# Design review: a helical minibinder against FlgN

The target was the flagellar protein FlgN from Spirochaetota, or possibly one domain of it.

Target sequence: MDPRTEFVMKLENNLRTGIEVLAELISSQKRMYQAVVARDWVAVQEESDLLRTFTENFQDYESRRKVLLSSYAASHPGLTANAVFYTVSCTFSGEDRDRLNALYRENRRLLVVSKSENDALNRYVVNAKHIVSGILETIVPARKNKIYTRKGAIAQTASECLVVNRSF

Its site was a long, mostly helical surface, largely hydrophobic at one end and more polar and charged at the other. The binder had 88 residues and three helices.

Starting design: MSRAERIARVAREAAREVRRLRRERRRYRRLARRDPDPDSLARQLGEQNLGILVLLIVIMAIEVGLPNADDDDEDEFAERMAELLADD

Folding the sequences together gives this model.
């Protein structure tokens, strides 16, 4: 098999693996969100382990693609060592280029979906953090806050900042 | 197992997992600083996911443990959870 055909096969296989790994990552992110909303602590722990595994698999996929691209660029005059995917794919014929570009676009689309799932979980978790922090402050008032030891902190309606419910 | 023992177990397990995740997150940040890969979106997502998981573990520990605490255990548990949240 000639080296160009072998490279195209390796890059296509890498991109197909990326699509599979991203699909697993997205599914894990959705299950994590559902487990968090349901307060299912056991499911959250299980999905946490799976999420880390799928994220590592995605890192491995990215690393292998980077190695493939840089090795190709090093052996081809006119390409720089930092050649990006499209710079490499443009060196191939229409059918090979179109297949490679379609697979790469699907990878990018799935990555956007994964970032969207991550953002949704982050928003939920940040809101939940604010709620529980407020509850903790009603139980452990001001121990970590120097306000009650300093004059002039007038957050309360009484004349002194320490009236009372200084949850902070 | 008694209520106090369950609450103490919840706090210990949360703290252990938080320390493990924070070590892993520091590893991600160290690697990114020394040899940042502008195309490594997986590394960025991995680091961000670990941060979310730390918060989530503490939130779940609070929601499981706090309703089961009596007055004597409540202050200690709440202080422990506040420390875990502050460290992140």
């Amino acid at each position: 098999m000639d080296p160009r055909t072998e490279f195209v096969m390796k890059l296509e296989n890498n991109l197909r693996t990326g699509i599979e790994v991203l699909a697993e990552l997205i599914s894990s992110q959705k299950r994590m969100y559902q487990a968090v909303v349901a307060r299912d602590w056991v499911a959250v722990q299980e999905e946490s382990d799976l999420l880390r595994t799928f994220t590592e698999n995605f890192q491995d996929y990215e690393s292998r693609r980077k190695v493939l691209l840089s090795s190709y660029a090093a052996s081809h005059p006119g390409l720089t060592a930092n050649a990006v995917f499209y710079t490499v794919s443009c060196t191939f014929s229409g059918e090979d280029r179109d297949r490679l570009n379609a697979l790469y676009r699907e990878n990018r689309r799935l990555l956007v979906v994964s970032k969207s799932e991550n953002d949704a979980l982050n928003r939920y978790v940040v809101n939940a953090k604010h709620i529980v922090s407020g509850i903790l402050e009603t139980i452990v008032p001001a121990r970590k806050n120097k306000i009650y030891t300093r004059k002039g902190a007038i957050a309360q309606t009484a004349s002194e900042c320490l009236v009372v419910n200084r949850s902070f | 197992m008694s209520r106090a023992e369950r609450i103490a177990r919840v706090a210990r397990e949360a703290a252990r997992e938080v320390r493990r995740l924070r070590r892993e997150r520091r590893r991600y940040r160290r690697l990114a600083r020394r040899d940042p890969d502008p195309d490594s979106l997986a590394r960025q997502l991995g680091e961000q996911n670990l941060g979310i998981l730390v918060l989530l573990i503490v939130i779940m520990a609070i929601e499981v443990g706090l309703p089961n605490a009596d007055d004597d255990d409540e202050d200690e548990f709440a202080e422990r959870m506040a420390e875990l949240l502050a460290d992140d």

Binder helix 2 ran along the site, from L41 against target L111 to L66 against target I139. Helix 1 and the following loop faced target R52, Q59 and K66, while helix 3 lay along target K129 to V140.

Every structure and binding effect described here was computed rather than measured. Each candidate carried substitutions in the running best binder and was compared with it.

## The middle of the site and the helix 3 flank

The first candidate, N49K/M81V, probably bound the target far worse than the starting design, according to the prediction. Binder N49 had sat loosely among target Q29, L51, T55 and N118, and binder M81 had rested against target L136. The variant could not be placed reliably. A lysine charge may have been hard to accommodate among those uncharged neighbours, or the short, branched valine may have disturbed helix 3.

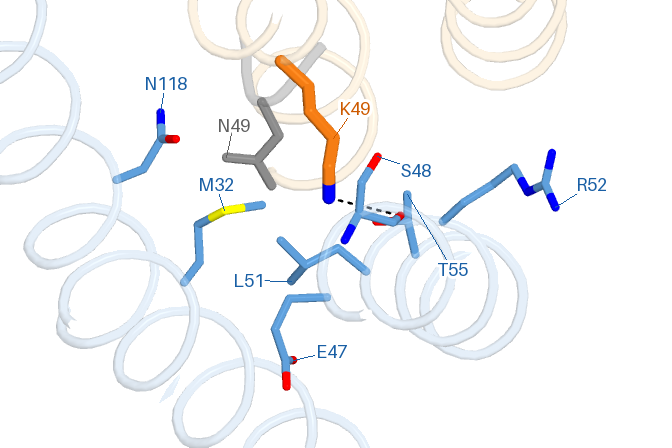
N49K near target L51, T55 and N118, with the old side chain gray, the new one orange and target residues blue. Here and below, any dashes link polar atoms that lie close in one sampled model; only those that persist from model to model count as bonds in the text.

With A61G/M81F applied, predicted binding was greatly reduced. Binder position 61 had no persistent target contact in either form, and F81 only grazed target L136, where methionine had packed. A rigid ring may have fitted poorly, while glycine could have destabilized helix 2.

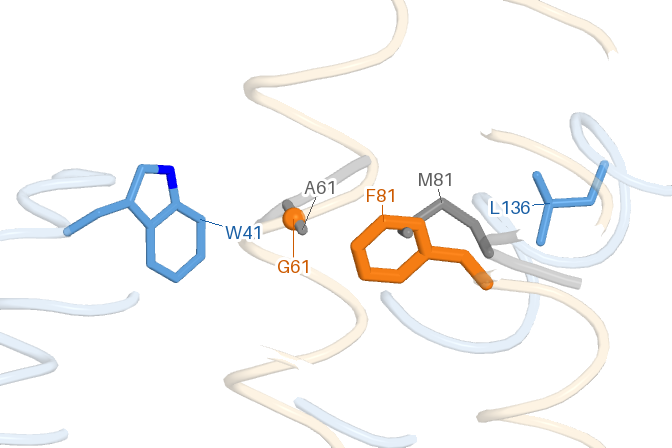
M81F and A61G, with target W41 and L136.

E79K/L85N appeared to impair modelled binding severely. Binder E79 had lain against target V140 and binder L85 against target K129, but the variant had no dependable pose. Asparagine offers less nonpolar surface for a lysine's hydrocarbon stem, although the charge reversal at binder position 79 could equally have been responsible.

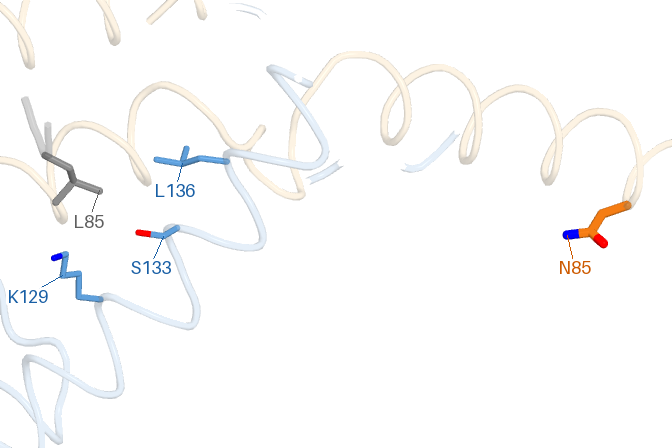
L85N overlaid on the earlier design's pose, with target K129, S133 and L136.

## Helix 2 and the loop before it

The computed grip of the S40A/L56N variant loosened sharply. Binder L56 had nestled among target M32, V36 and V125, whereas N56 met target W41 and V44 in a shifted pose. Binder position 40 lost its slight contact with target E62, and binder Y28 left target Q59. A new salt bridge from binder D39 to target K66 did not compensate. The likeliest cause was a polar amide in a hydrophobic pocket, though S40A was not tested separately.

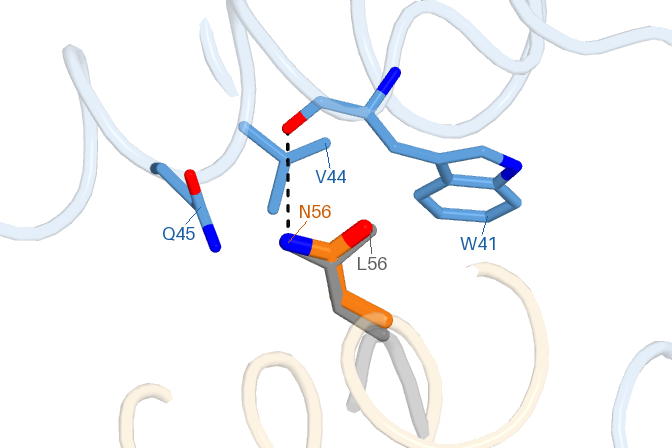
L56N with target W41, V44 and Q45, the earlier binder overlaid on the variant's pose.

The D37Y/I62M variant was predicted to bind far worse. Binder D37 had formed a salt bridge with target K66, and binder I62 had covered target V132 and L136. Tyrosine lacks the charge for that bridge, and methionine is more flexible than isoleucine, but no trustworthy pose emerged to show which mattered.

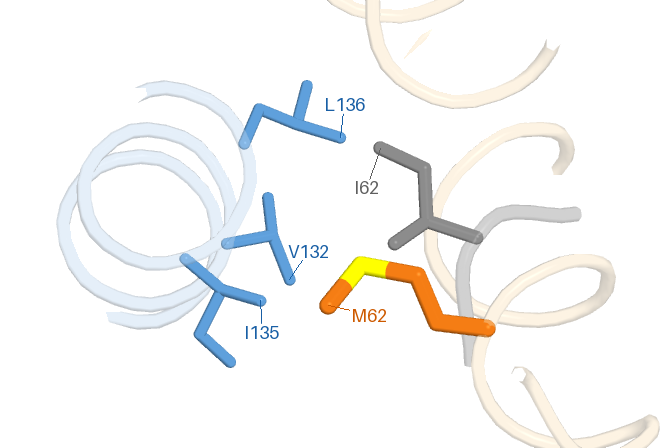
I62M overlaid on the earlier design's pose, with target V132, I135 and L136.

With M60V/I62E applied, binding was expected to be much reduced. Binder M60 had leaned on target W41, and binder I62 on target V132 and L136. The variant's placement was uncertain. Glutamate was plausibly a poor partner for those hydrocarbon side chains, and valine may have been too short to reach the tryptophan.

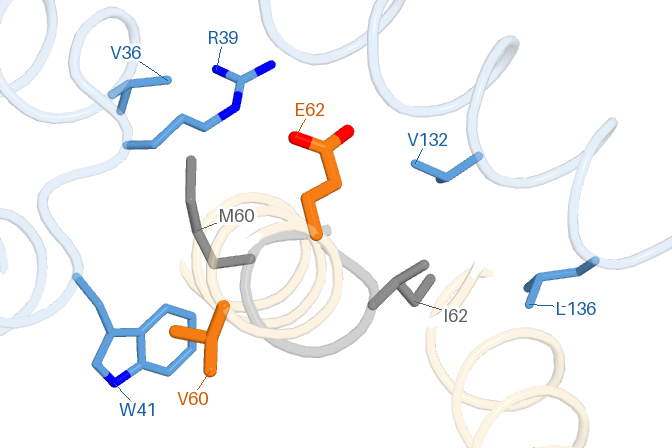
I62E and M60V overlaid on the earlier design's pose, with target W41, V132 and L136.

L41M/L50S appeared to have no real effect on predicted binding. Binder M41 kept leucine's contact with target L111 and added a backbone hydrogen bond to target E62, while binder S50 gave up only a glancing contact with target R52. Elsewhere, binder L45 gained packing with target F58 and binder Y28 lost its packing with target Q59. These small exchanges may have balanced, and the starting design remained the running best.

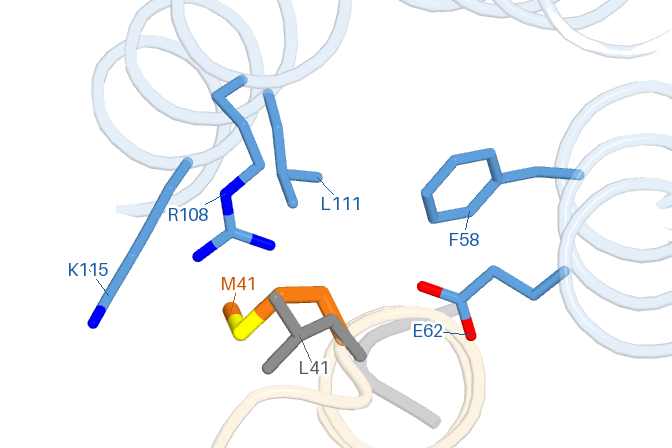
L41M among target F58, E62 and L111.

## The surfaces around target N118 and L136

The modelled grip of the N49T/L66Y variant neither tightened nor loosened appreciably. Binder T49 settled against target L51, which asparagine had only brushed, and binder Y66 preserved the contact with target I139. Meanwhile, binder Y28 lost its hydrogen bond to target Q59 and binder M81 its packing with target L136. The pair was not kept.

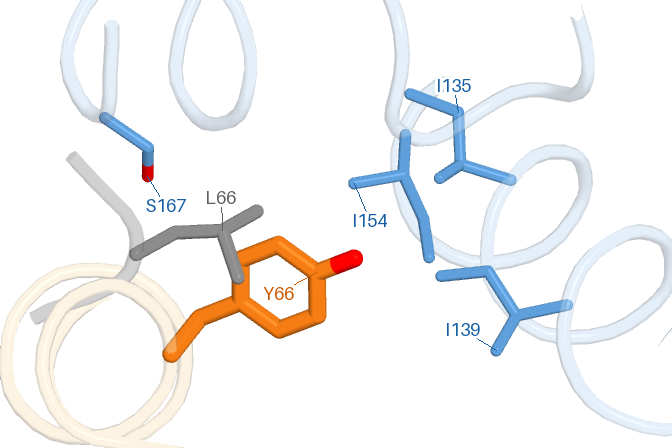
L66Y near target I135 and I139.

The L41M/M81L variant probably bound far worse, by the computation. No reliable pose showed what became of the old contacts with target L111 and L136. Since L41M had been tolerated alongside L50S, suspicion fell on M81L. Yet binder M81 had lost its packing in the previous candidate without an overall penalty, so that contact alone did not explain the result.

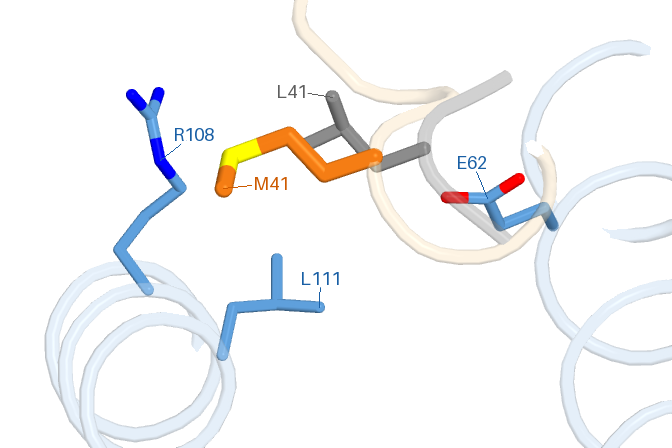
L41M with target E62, R108 and L111.

With N49T/E79A applied, predicted binding was enhanced, and this candidate became the running best. Binder T49 again met target L51, and this time also hydrogen-bonded to target N118. Threonine's methyl and hydroxyl groups plausibly suited this mixed environment. Binder A79 touched target V140 more lightly than glutamate had, but alanine favors helices and removed a charge beside a nonpolar residue. Because N49T had brought no gain with L66Y, it could not take sole credit.

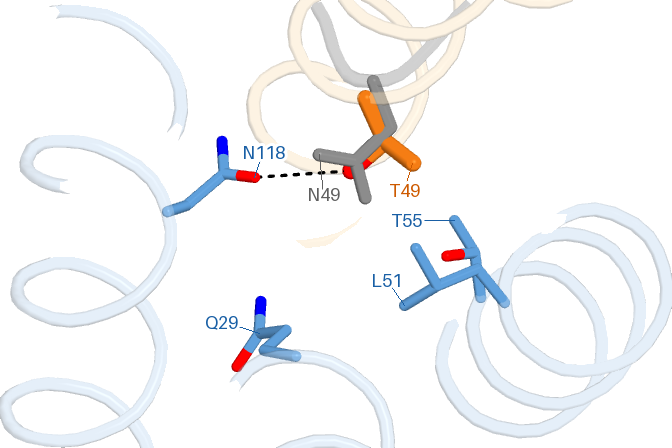
N49T among target Q29, L51, T55 and N118.

## The rims and the hydrophobic pocket

D39M/D75W appeared to leave modelled binding about level with the new running best. Binder M39 exchanged a faint contact with target R108 for faint ones with target E62, R65 and Y104. Binder W75 lay against target V140, which aspartate had only skimmed, and binder L50 engaged target R52. The extra hydrophobic surface may have been too exposed to help, and neither substitution was retained.

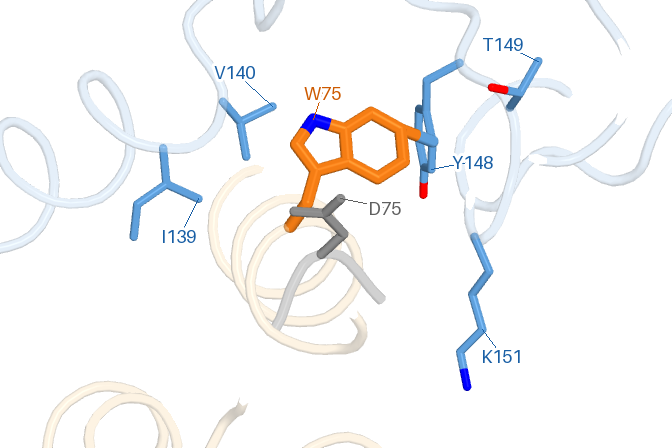
D75W near target I139, V140 and Y148.

The predicted grip of the L55I/E74R variant stayed much the same. Binder I55 held leucine's contacts with target V125 and K129, and binder R74 lay against target I139 as glutamate had. That contact presumably relied on the side chain's carbon stem more than its charge. The running best stood.

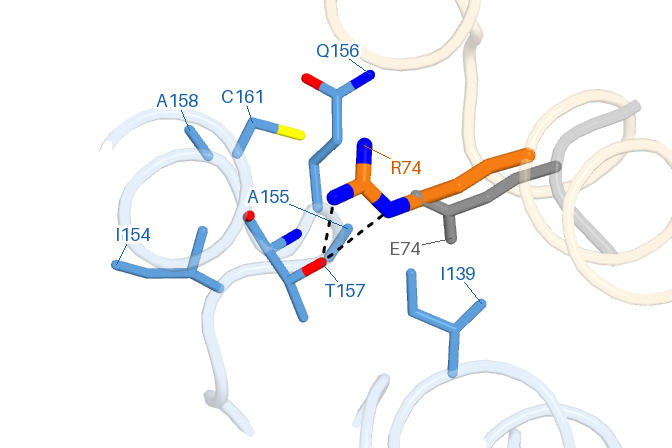
E74R with target I139, I154 and T157.

The L56E/E74V variant was expected to bind far worse. The pose moved, and binder E56 lay against target W41 instead of M32, V36 and V125. Binder V74 scarcely reached target I139, and binder D37 lost its salt bridge to target K66. The resemblance to L56N suggested that this pocket disfavored polar side chains, charged or not, though E74V may have contributed.

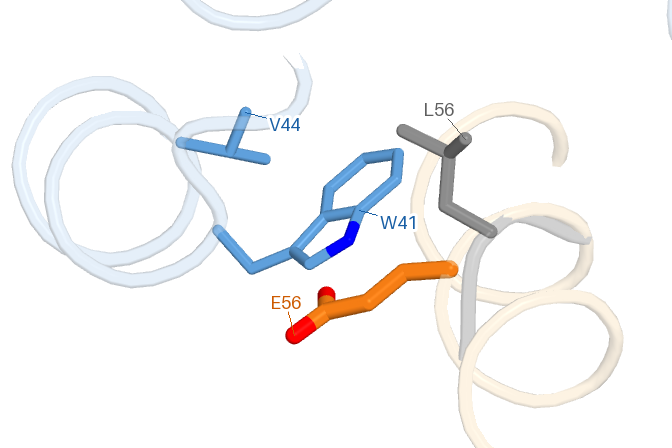
L56E with target W41 and V44, the earlier binder overlaid on the variant's pose.

With R43G/D75E applied, computed binding was enhanced, and both substitutions entered the running best. Binder R43 had sat close to target K66, so glycine, which made no lasting contact, may have relieved a repulsion. Binder E75, like aspartate, only skimmed target I139 and V140. Binder D39 gained hydrogen bonds to target R65 and Y104, and binder L31 met target Q59, while binder S40 and A42 each lost a contact with target E62. These changes clustered nearer R43G, but neither substitution was isolated.

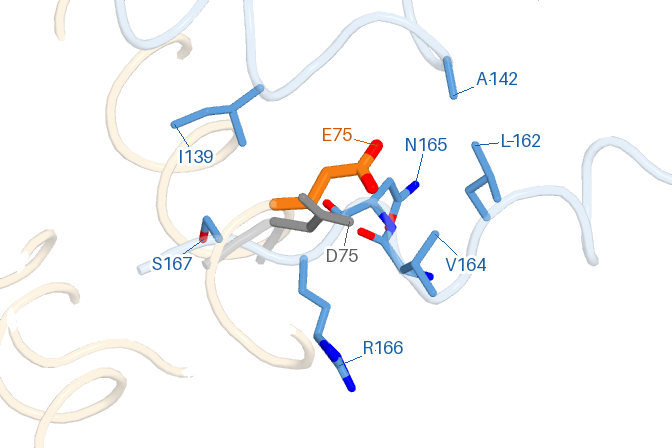
D75E near target I139, A142 and R166.

M60K/A82L appeared to make little difference to predicted binding and was not adopted. Binder K60 kept methionine's contact with target W41 but not Q45. Binder L82 reached target S133, L136, E137 and V140, where alanine had only brushed L136. New hydrogen bonds formed elsewhere, but binder I59 and M81 lost packing with target K129 and L136, respectively. Gains and losses may have cancelled.

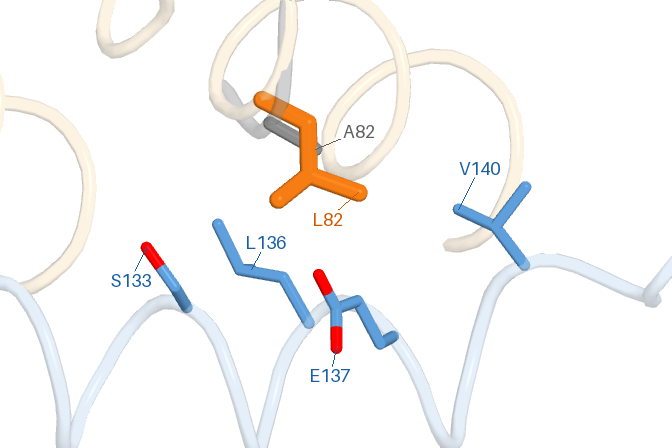
A82L among target S133, L136, E137 and V140.

## The whole interface

The overall best design carried R43G/N49T/D75E/E79A. It was predicted to bind far better than the start, with a confidently modelled interface.

Final design: MSRAERIARVAREAAREVRRLRRERRRYRRLARRDPDPDSLAGQLGEQTLGILVLLIVIMAIEVGLPNADDDDEEEFAARMAELLADD

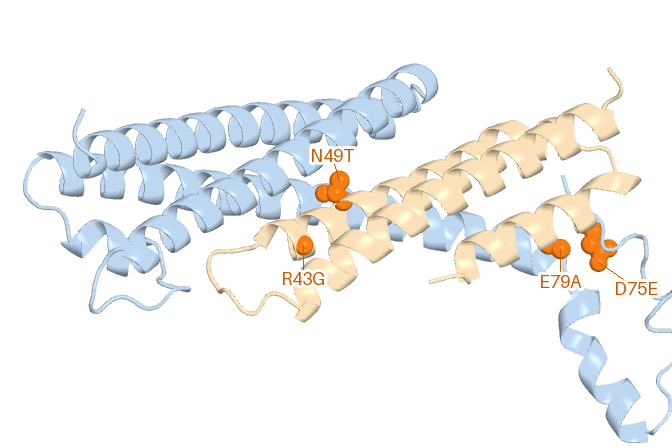
The final complex, with the target pale blue, the binder pale orange and side chains differing from the start as orange spheres.

The predictions favored a hydrophobic stripe along binder helix 2: I52 against target L121, L56 among target M32, V36 and V125, and I62 over target V132 and L136. Binder position 55 accepted leucine or isoleucine, and position 60 a long side chain, methionine or lysine, against target W41. Mid-site, the best model placed a small hydrogen-bonding residue, binder T49, beside target N118.

At the edges, the models favored complementary charge, with binder D35 and D37 paired with target K66, binder E63 with target R39, and no arginine at binder position 43. Added bulk at binder positions 66, 75 and 82 brought no net predicted gain.

Because substitutions came in pairs, the cautions are inferences. The predictions argued against a polar residue at binder position 56, lysine at 49, and replacing I62 or M81, even with another hydrophobic side chain.